# Side-chain substitutions in a minibinder against an NTF2 family protein

The target is a nuclear transport factor 2 (NTF2) family protein from Actinomycetota, possibly one domain of a longer chain. Its binding site combines strands and loops with adjoining helices, and the binder is a 68-residue, three-helix miniprotein.

Target sequence: MEVWELAAREEIRTLLATYAHGVDRGRFREVAELFVPDGILELGNRAAASGRDAIRAFLGDVDAPERDTPSLAYIRHHVSSIVIELHSRTSARAESYFFVLTDRGPDHWGRYRDDLVSQDGVWRFARRRARTDGAAPGSWAYRRGRPG

Starting binder sequence: DDDEGLQVPETPEEVAEYREWFDAAVAEAKKKGMPENIIKAFEEDANTGDPKDLASALFDLIDAIFGV

Structure prediction before any mutation:
């Protein structure tokens, strides 16, 4: 493994972690800047936010989870099982699992699929797709089944 | 396949629970200002009569609400 490959893999892992911390804290402008200017956040199979302004606006319109959910004290996206495929010095793909916890325990889980590019030595998302595979009954995220 | 691992309701009771979940998610999306044409697209995805489509649409809509 060459030094540039090791550095790229580390920077990509940092990018994935920075996204998770950003969404957990409602720092949606900073999250949008993790994408290239024309980057795409895929929102399920029917919607996408294209470009930083659209990504920020969409994330901000959803509000910070901790402010808008009754009794929610915090949310944590845990990202793990990260597989990175370097295609070149400037292009990569990553796949990972996410597992979300709140103050109510396990909430929802799924996968990320990411297309990544390096521009001026900085790795960013060209495209991110989140795919939720399941959720806990009564989870905060889905606002169903709350007692009372 | 892209649906590998998807949590799908198996009983009529579970399907009814997922429907209630989906309707609550739609209400939240409206409250947060999601465009009506996007909401309608999610509703169409959920209303095919197949429980797998309901589950897929539900979790896709949840993803769109939280911006994961």
């Amino acid at each position: 493994m060459e030094v540039w490959e090791l550095a790229a893999r580390e920077e990509i892992r940092t990018l994935l972690a920075t996204y998770a911390h950003g969404v957990d804290r409602g720092r949606f402008r900073e999250v949008a800047e993790l994408f290239v200017p024309d980057g795409i956040l895929e929102l399920g199979n029917r919607a996408a936010a294209s470009g930083r302004d659209a990504i920020r606006a969409f994330l901000g319109d959803v509000d910070a989870p901790e402010r808008d959910t009754p009794s929610l004290a915090y949310i944590r996206h845990h990202v793990s099982s990260i597989v990175i495929e370097l295609h070149s010095r400037t292009s990569a793909r990553a796949e990972s699992y996410f597992f979300v916890l709140t103050d109510r325990g396990p909430d929802h889980w799924g996968r990320y699929r990411d297309d990544l590019v390096s521009q001026d030595g900085v790795w960013r998302f060209a495209r991110r797709r989140a795919r939720t595979d399941g959720a806990a009954p009564g989870s905060w995220a889905y606002r169903r089944g709350r007692p009372g | 396949d892209d649906d590998e691992g998807l949590q799908v309701p198996e009983t009529p009771e579970e399907v009814a629970e997922y429907r209630e979940w989906f309707d609550a998610a739609v209400a939240e999306a409206k409250k947060k200002g999601m465009p009506e044409n996007i909401i309608k697209a999610f509703e169409e995805d959920a209303n095919t009569g197949d429980p797998k489509d309901l589950a897929s649409a539900l979790f896709d809509l949840i993803d769109a609400i939280f911006g994961v």

The starting binder lies against target residues Gly44 to Arg46 and Arg131 to Arg144. All structures and effects described here are computed, and none rests on a binding measurement. Each trial modifies the working design, the best sequence so far, and is compared with it. Substitutions always refer to the binder.

## Trial 1: p.Ile62Leu

Ile62, in helix 3, packs against target Tyr142. Replacing it leaves predicted binding essentially unchanged. Leucine keeps the contact, suggesting that either isomer can cover this ring, and isoleucine stays.

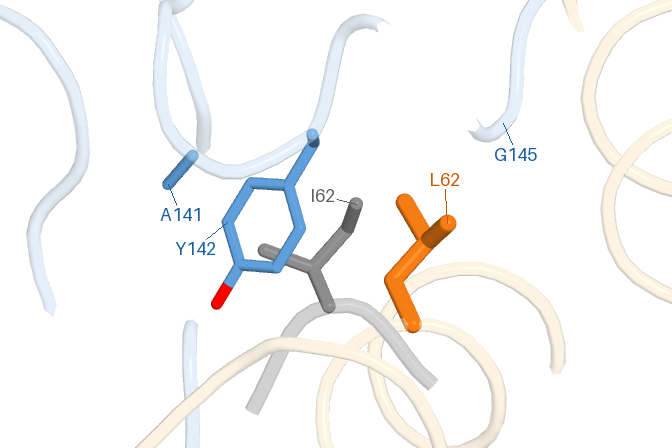
The p.Ile62Leu site near target Ala141, Tyr142 and Gly145, with the old side chain gray, the new one orange and target residues blue. Dashes in these pictures mark polar contacts in a single prediction; the description keeps to bonds found in a majority of the models.

## Trial 2: p.Asp45Leu

Asp45, in helix 2, forms a salt bridge with target Arg46. The substitution is computed to be unfavorable and is dropped. The variant cannot be placed reliably, plausibly because leucine offers the arginine no countercharge.

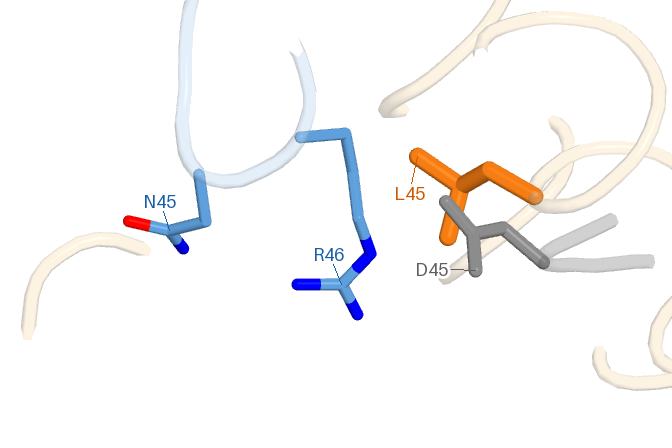
p.Asp45Leu beside target Asn45 and Arg46.

## Trial 3: p.Ile38Met/p.Ala41Val/p.Gly67Val

In helix 2, Ile38 has no stable target contact and Ala41 rests on target Arg46. Gly67, in the C-terminal tail, grazes target Leu59. The combination is a predicted loss and is discarded. Its binding mode is uncertain, and no single substitution can be blamed.

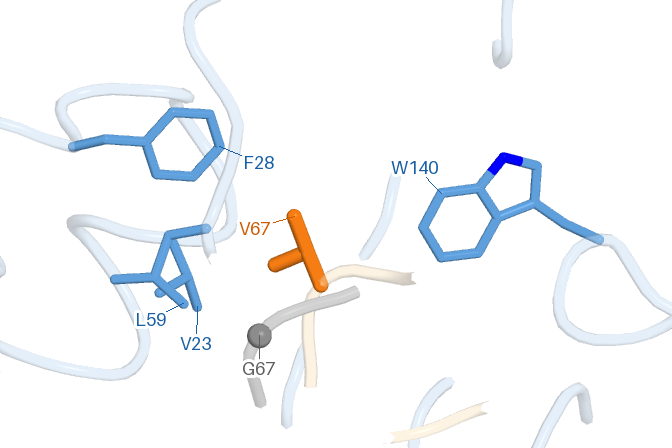
p.Gly67Val with target Val23, Phe28, Leu59 and Trp140.

## Trial 4: p.Gly67Lys

Gly67, still only skimming target Leu59, now changes alone. Lysine is predicted to boost binding and enters the working design. It packs against target Tyr19 and Phe58 as the binder shifts position. Binder Met34 and Pro35 also reach target Phe58, and binder Ile38 meets target Leu43, while the salt bridge from binder Glu28 to target Arg143 disappears. Lysine's long hydrocarbon stem probably fills space that glycine leaves empty.

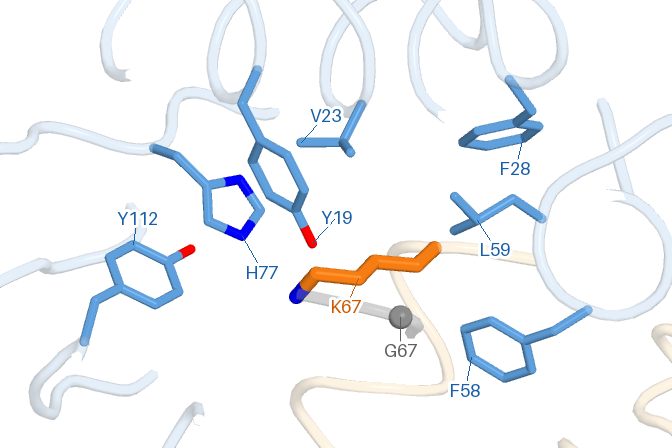
p.Gly67Lys among target Tyr19, Val23, Phe28, Phe58, Leu59, His77 and Tyr112.

## Trial 5: p.Ala24Ser/p.Ile38Leu/p.Ala41Gly

Ala24, in helix 1, brushes target Ala141. Ile38 packs against target Leu43 and Phe58, and Ala41 against target Arg46 and Ala47. The variant is inferior by the score and is set aside. The binder moves again: Ser24 touches target Arg146, while Leu38 and the Gly41 backbone meet target Arg46. Binder Met34 and Pro35 leave target Phe58, so lost hydrophobic packing may be the cost.

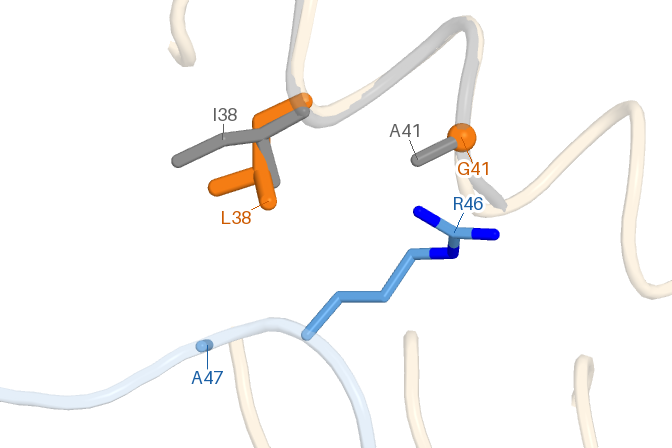
p.Ile38Leu and p.Ala41Gly near target Arg46 and Ala47, with the old binder superimposed on the new pose.

## Trial 6: p.Asp60Ile

Asp60, in helix 3, lies against target Gly44 and hydrogen-bonds to the backbone of target Thr132. Isoleucine brings a large predicted loss and is rejected. No dependable pose emerges, perhaps because a nonpolar side chain leaves that backbone group without a partner.

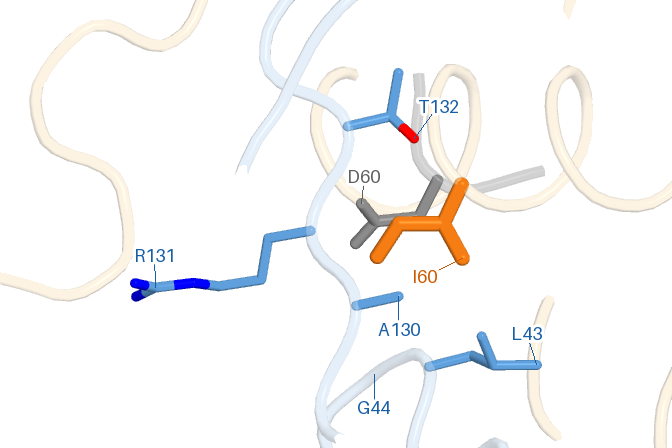
p.Asp60Ile with target Leu43, Gly44, Ala130, Arg131 and Thr132.

## Trial 7: p.Glu28Asn

Glu28, in helix 1, packs against target Trp140. The variant is expected to be a weaker binder, so glutamate remains. Its placement is uncertain, but asparagine is shorter and less suited to a helix, and may fail to cover the indole ring.

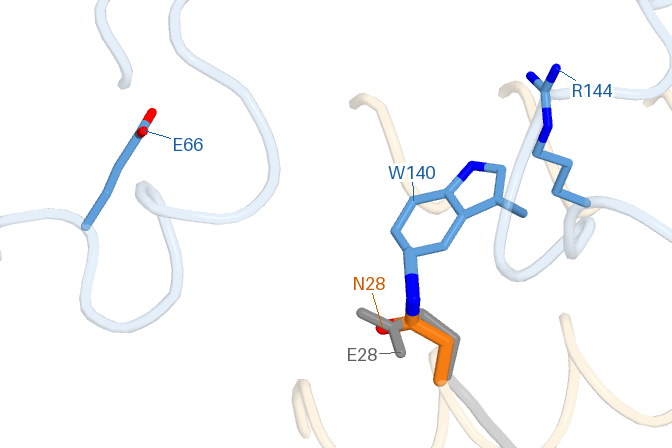
p.Glu28Asn near target Glu66, Trp140 and Arg144.

## Trial 8: p.Ala25Thr

Ala25, also in helix 1, lightly touches target Ala141. Threonine is predicted to diminish binding and is not kept. It only grazes target Gly145, while binder Ile62 and Ala64 lose their packing against target His108 and Phe58, respectively. A β-branched residue here may disturb how the helices sit together.

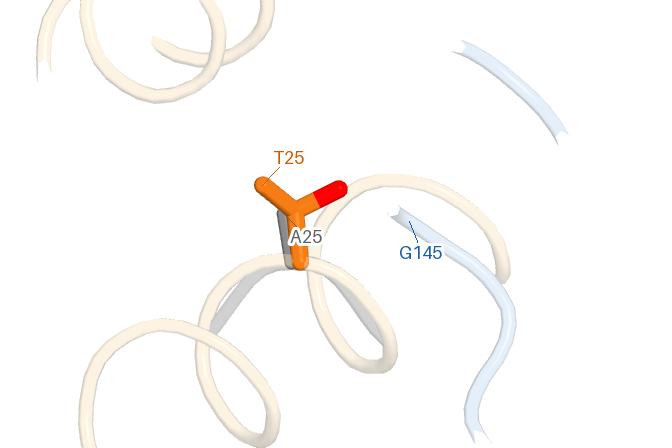
p.Ala25Thr near target Gly145, with the old binder superimposed on the new pose.

## Trial 9: p.Leu6Ile

Leu6, in the N-terminal loop, rests against target Asp133. The substitution is computed to be strongly unfavorable, and leucine stays. The complex is no longer confidently modelled, and this one contact does not explain so large an effect.

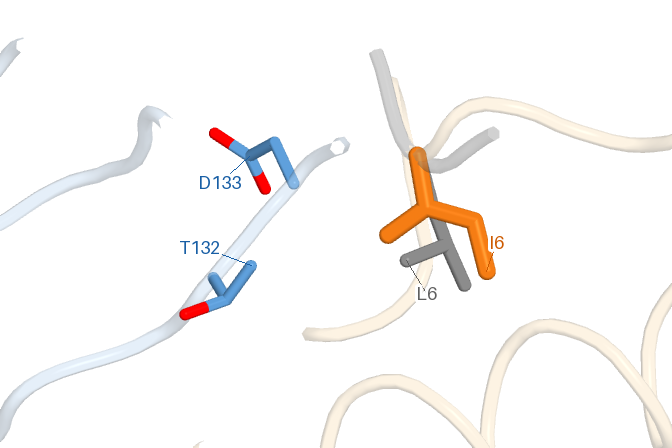
p.Leu6Ile beside target Thr132 and Asp133.

## Trial 10: p.Ile38Leu

This substitution from trial 5 now appears alone, at the residue touching target Leu43 and Phe58. It is a predicted loss and is discarded. No reliable pose results. Since the isomers are similarly hydrophobic, the patch probably prefers isoleucine's shape, which may also have contributed to trial 5.

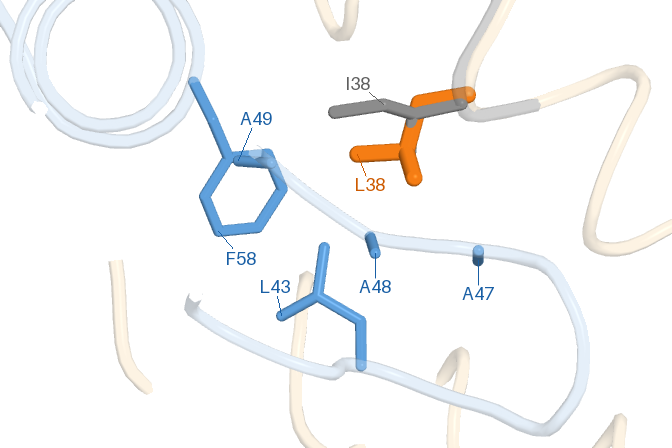
p.Ile38Leu near target Leu43, Ala47, Ala48, Ala49 and Phe58, with the variant superimposed on the earlier pose.

## Trial 11: p.Asp63Gly

Asp63, in helix 3, packs against target Phe98 and His108 and hydrogen-bonds to the latter. Glycine gives a large predicted gain and joins the working design. It makes only glancing contact with target His108 and Thr132, but binder Ser56 and Asp60 gain a hydrogen bond and a salt bridge, respectively, to target Arg131. Binder Pro35 reaches target Ala57, although Lys67 stops packing against target Tyr19. Burying a carboxylate among aromatic rings probably costs more than its hydrogen bond repays, and removing it may let the helix settle.

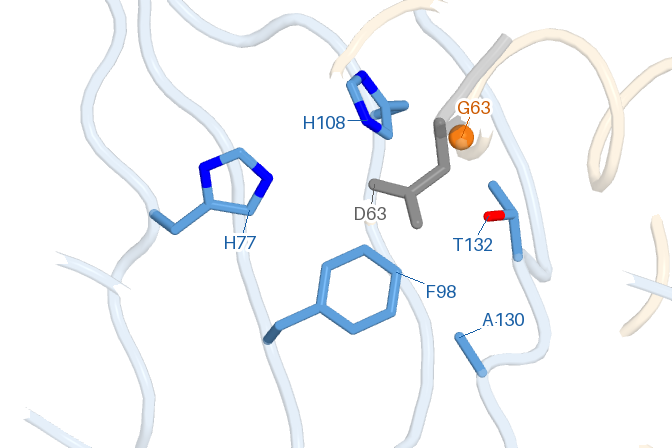
p.Asp63Gly with target His77, Phe98, His108, Ala130 and Thr132.

## Trial 12: p.Asp2Tyr/p.Asp45Glu/p.Val68Thr

Asp2, near the N-terminus, forms salt bridges with target Arg113, Arg129 and Arg131, and Asp45 forms one with target Arg46. Terminal Val68 packs against target Leu41, Leu43 and Ala130, its backbone hydrogen-bonded to target Tyr112. The variant is superior by the score, and all three substitutions are carried forward.

Tyr2 has no lasting contact. Glu45 packs against target Asn45 and Arg46 and hydrogen-bonds to the asparagine, as does binder Ser56, while both new links to target Arg131 from trial 11 are lost. Thr68 keeps the target Tyr112 and Ala130 contacts. The bonds to target Asn45 may help, but credit cannot be apportioned.

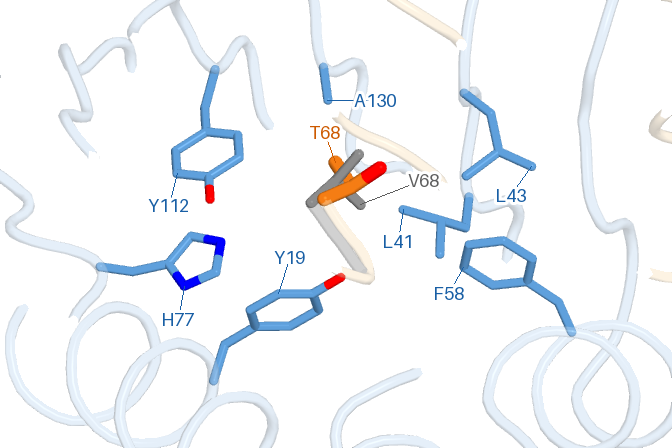
p.Val68Thr among target Tyr19, Leu41, Leu43, Phe58, His77, Tyr112 and Ala130.

## Trial 13: p.Thr68Leu

Thr68 touches target Ala130 and bonds through its backbone to target Tyr112. Leucine is computed to be unfavorable, so threonine remains. Leu68 keeps both interactions and restores valine's packing against target Leu41 and Leu43. The contacts do not explain the loss, although the site may prefer a smaller or more polar residue.

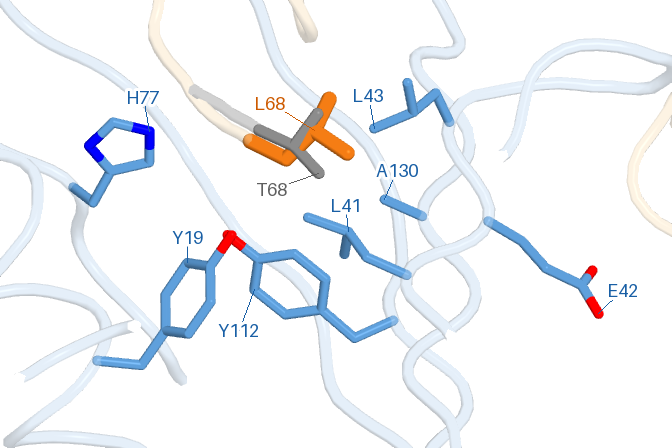
p.Thr68Leu with target Tyr19, Leu41, Glu42, Leu43, His77, Tyr112 and Ala130.

## Trial 14: p.Glu20Arg

Glu20, in helix 1, has no persistent target contact. The charge reversal is neutral by the score and is not adopted. Arg20 merely brushes target Tyr142, consistent with a peripheral position.

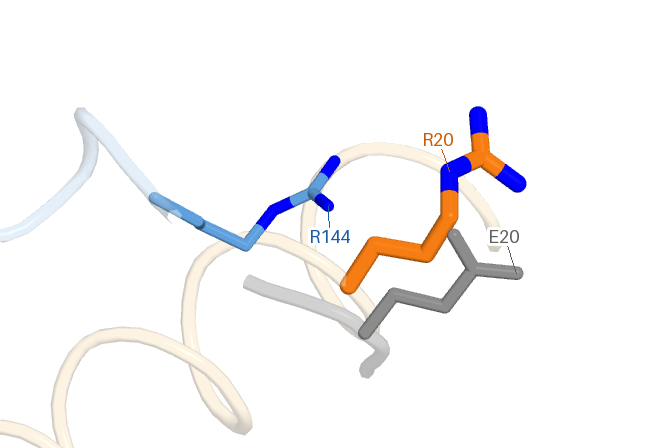
p.Glu20Arg near target Arg144.

## Trial 15: p.Glu17Gly/p.Lys32Asn/p.Glu44Lys

In helix 1, Glu17 makes no stable contact and Lys32 grazes target Arg67. Glu44, in helix 2, skims target Arg46. Predicted binding is about the same, and the working design stands. Gly17 and Asn32 remain marginal, while Lys44 packs against target Arg46, where added contact may offset repulsion between like charges.

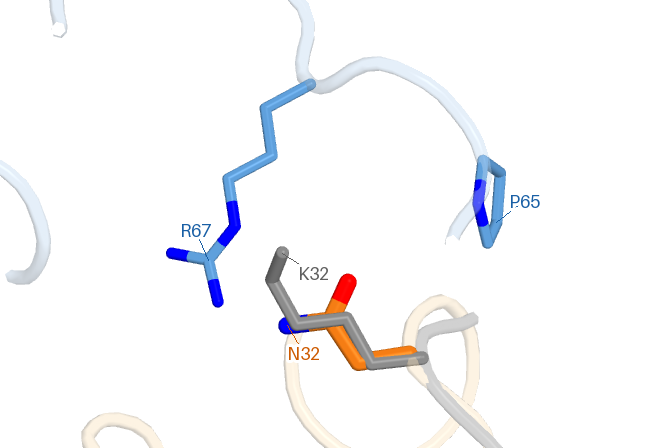
p.Lys32Asn near target Pro65 and Arg67.

## Trial 16: p.Ala41Leu/p.Phe66Tyr/p.Lys67Ser

Ala41 rests on target Arg46 and Ala47. Phe66, ending helix 3, sits among target Leu72, Ile75, His108 and Trp140. Lys67 packs against target Val23, Phe28 and Leu59, and hydrogen-bonds to the backbones of target Phe58 and Leu59 and, through its own backbone, to target Tyr19. The variant is expected to be a much weaker binder and is rejected.

Leu41 and Tyr66 preserve their predecessors' contacts, and Tyr66 adds a hydrogen bond to target Trp140. Ser67 retains only target Tyr19 and Val23. Losing lysine's reach is a likely cause, consistent with trial 4, though the other substitutions may contribute.

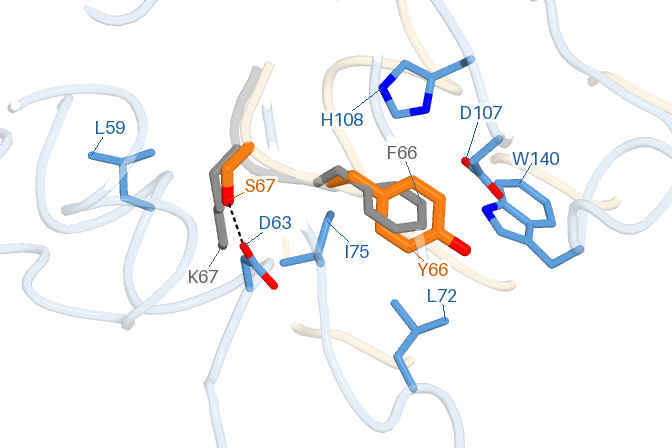
p.Phe66Tyr and p.Lys67Ser with target Leu59, Asp63, Leu72, Ile75, Asp107, His108 and Trp140.

## The final design

The overall best comes from trial 12 and carries p.Asp2Tyr/p.Asp45Glu/p.Asp63Gly/p.Gly67Lys/p.Val68Thr. Its interface is confidently modelled, and it is expected to be a much stronger binder than the starting design.

Final binder sequence: DYDEGLQVPETPEEVAEYREWFDAAVAEAKKKGMPENIIKAFEEEANTGDPKDLASALFDLIGAIFKT

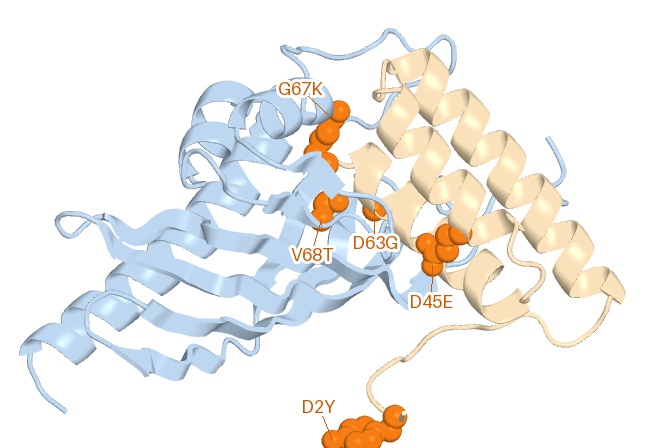
The final complex, with the target pale blue, the binder pale orange and side chains that differ from the start shown as orange spheres.

## What the target asks of a binder

The predictions favor an interface centered on helix 3 and the tail. Binder position 67 suits lysine, whose stem lies against target Val23, Phe28 and Leu59 while its amine can reach backbone carbonyls. Position 63, facing target Phe98 and His108, does much better with glycine than aspartate, and position 68 prefers threonine to leucine. Binder Phe59 covers target Thr132 to Ala135, and binder Phe66 fills the site beside target Trp140, though neither is varied alone.

Around this center, the predictions favor binder Ile38 against target Leu43 and Phe58, Glu28 against target Trp140, Asp60 beside the target Thr132 backbone, and an acidic residue at 45 near target Asn45 and Arg46. They argue against aliphatic replacements for the acids at 45 and 60, threonine at 25, and even isomer swaps at 6 and 38. Peripheral changes, such as reversing the charge at binder position 20, offer little predicted benefit.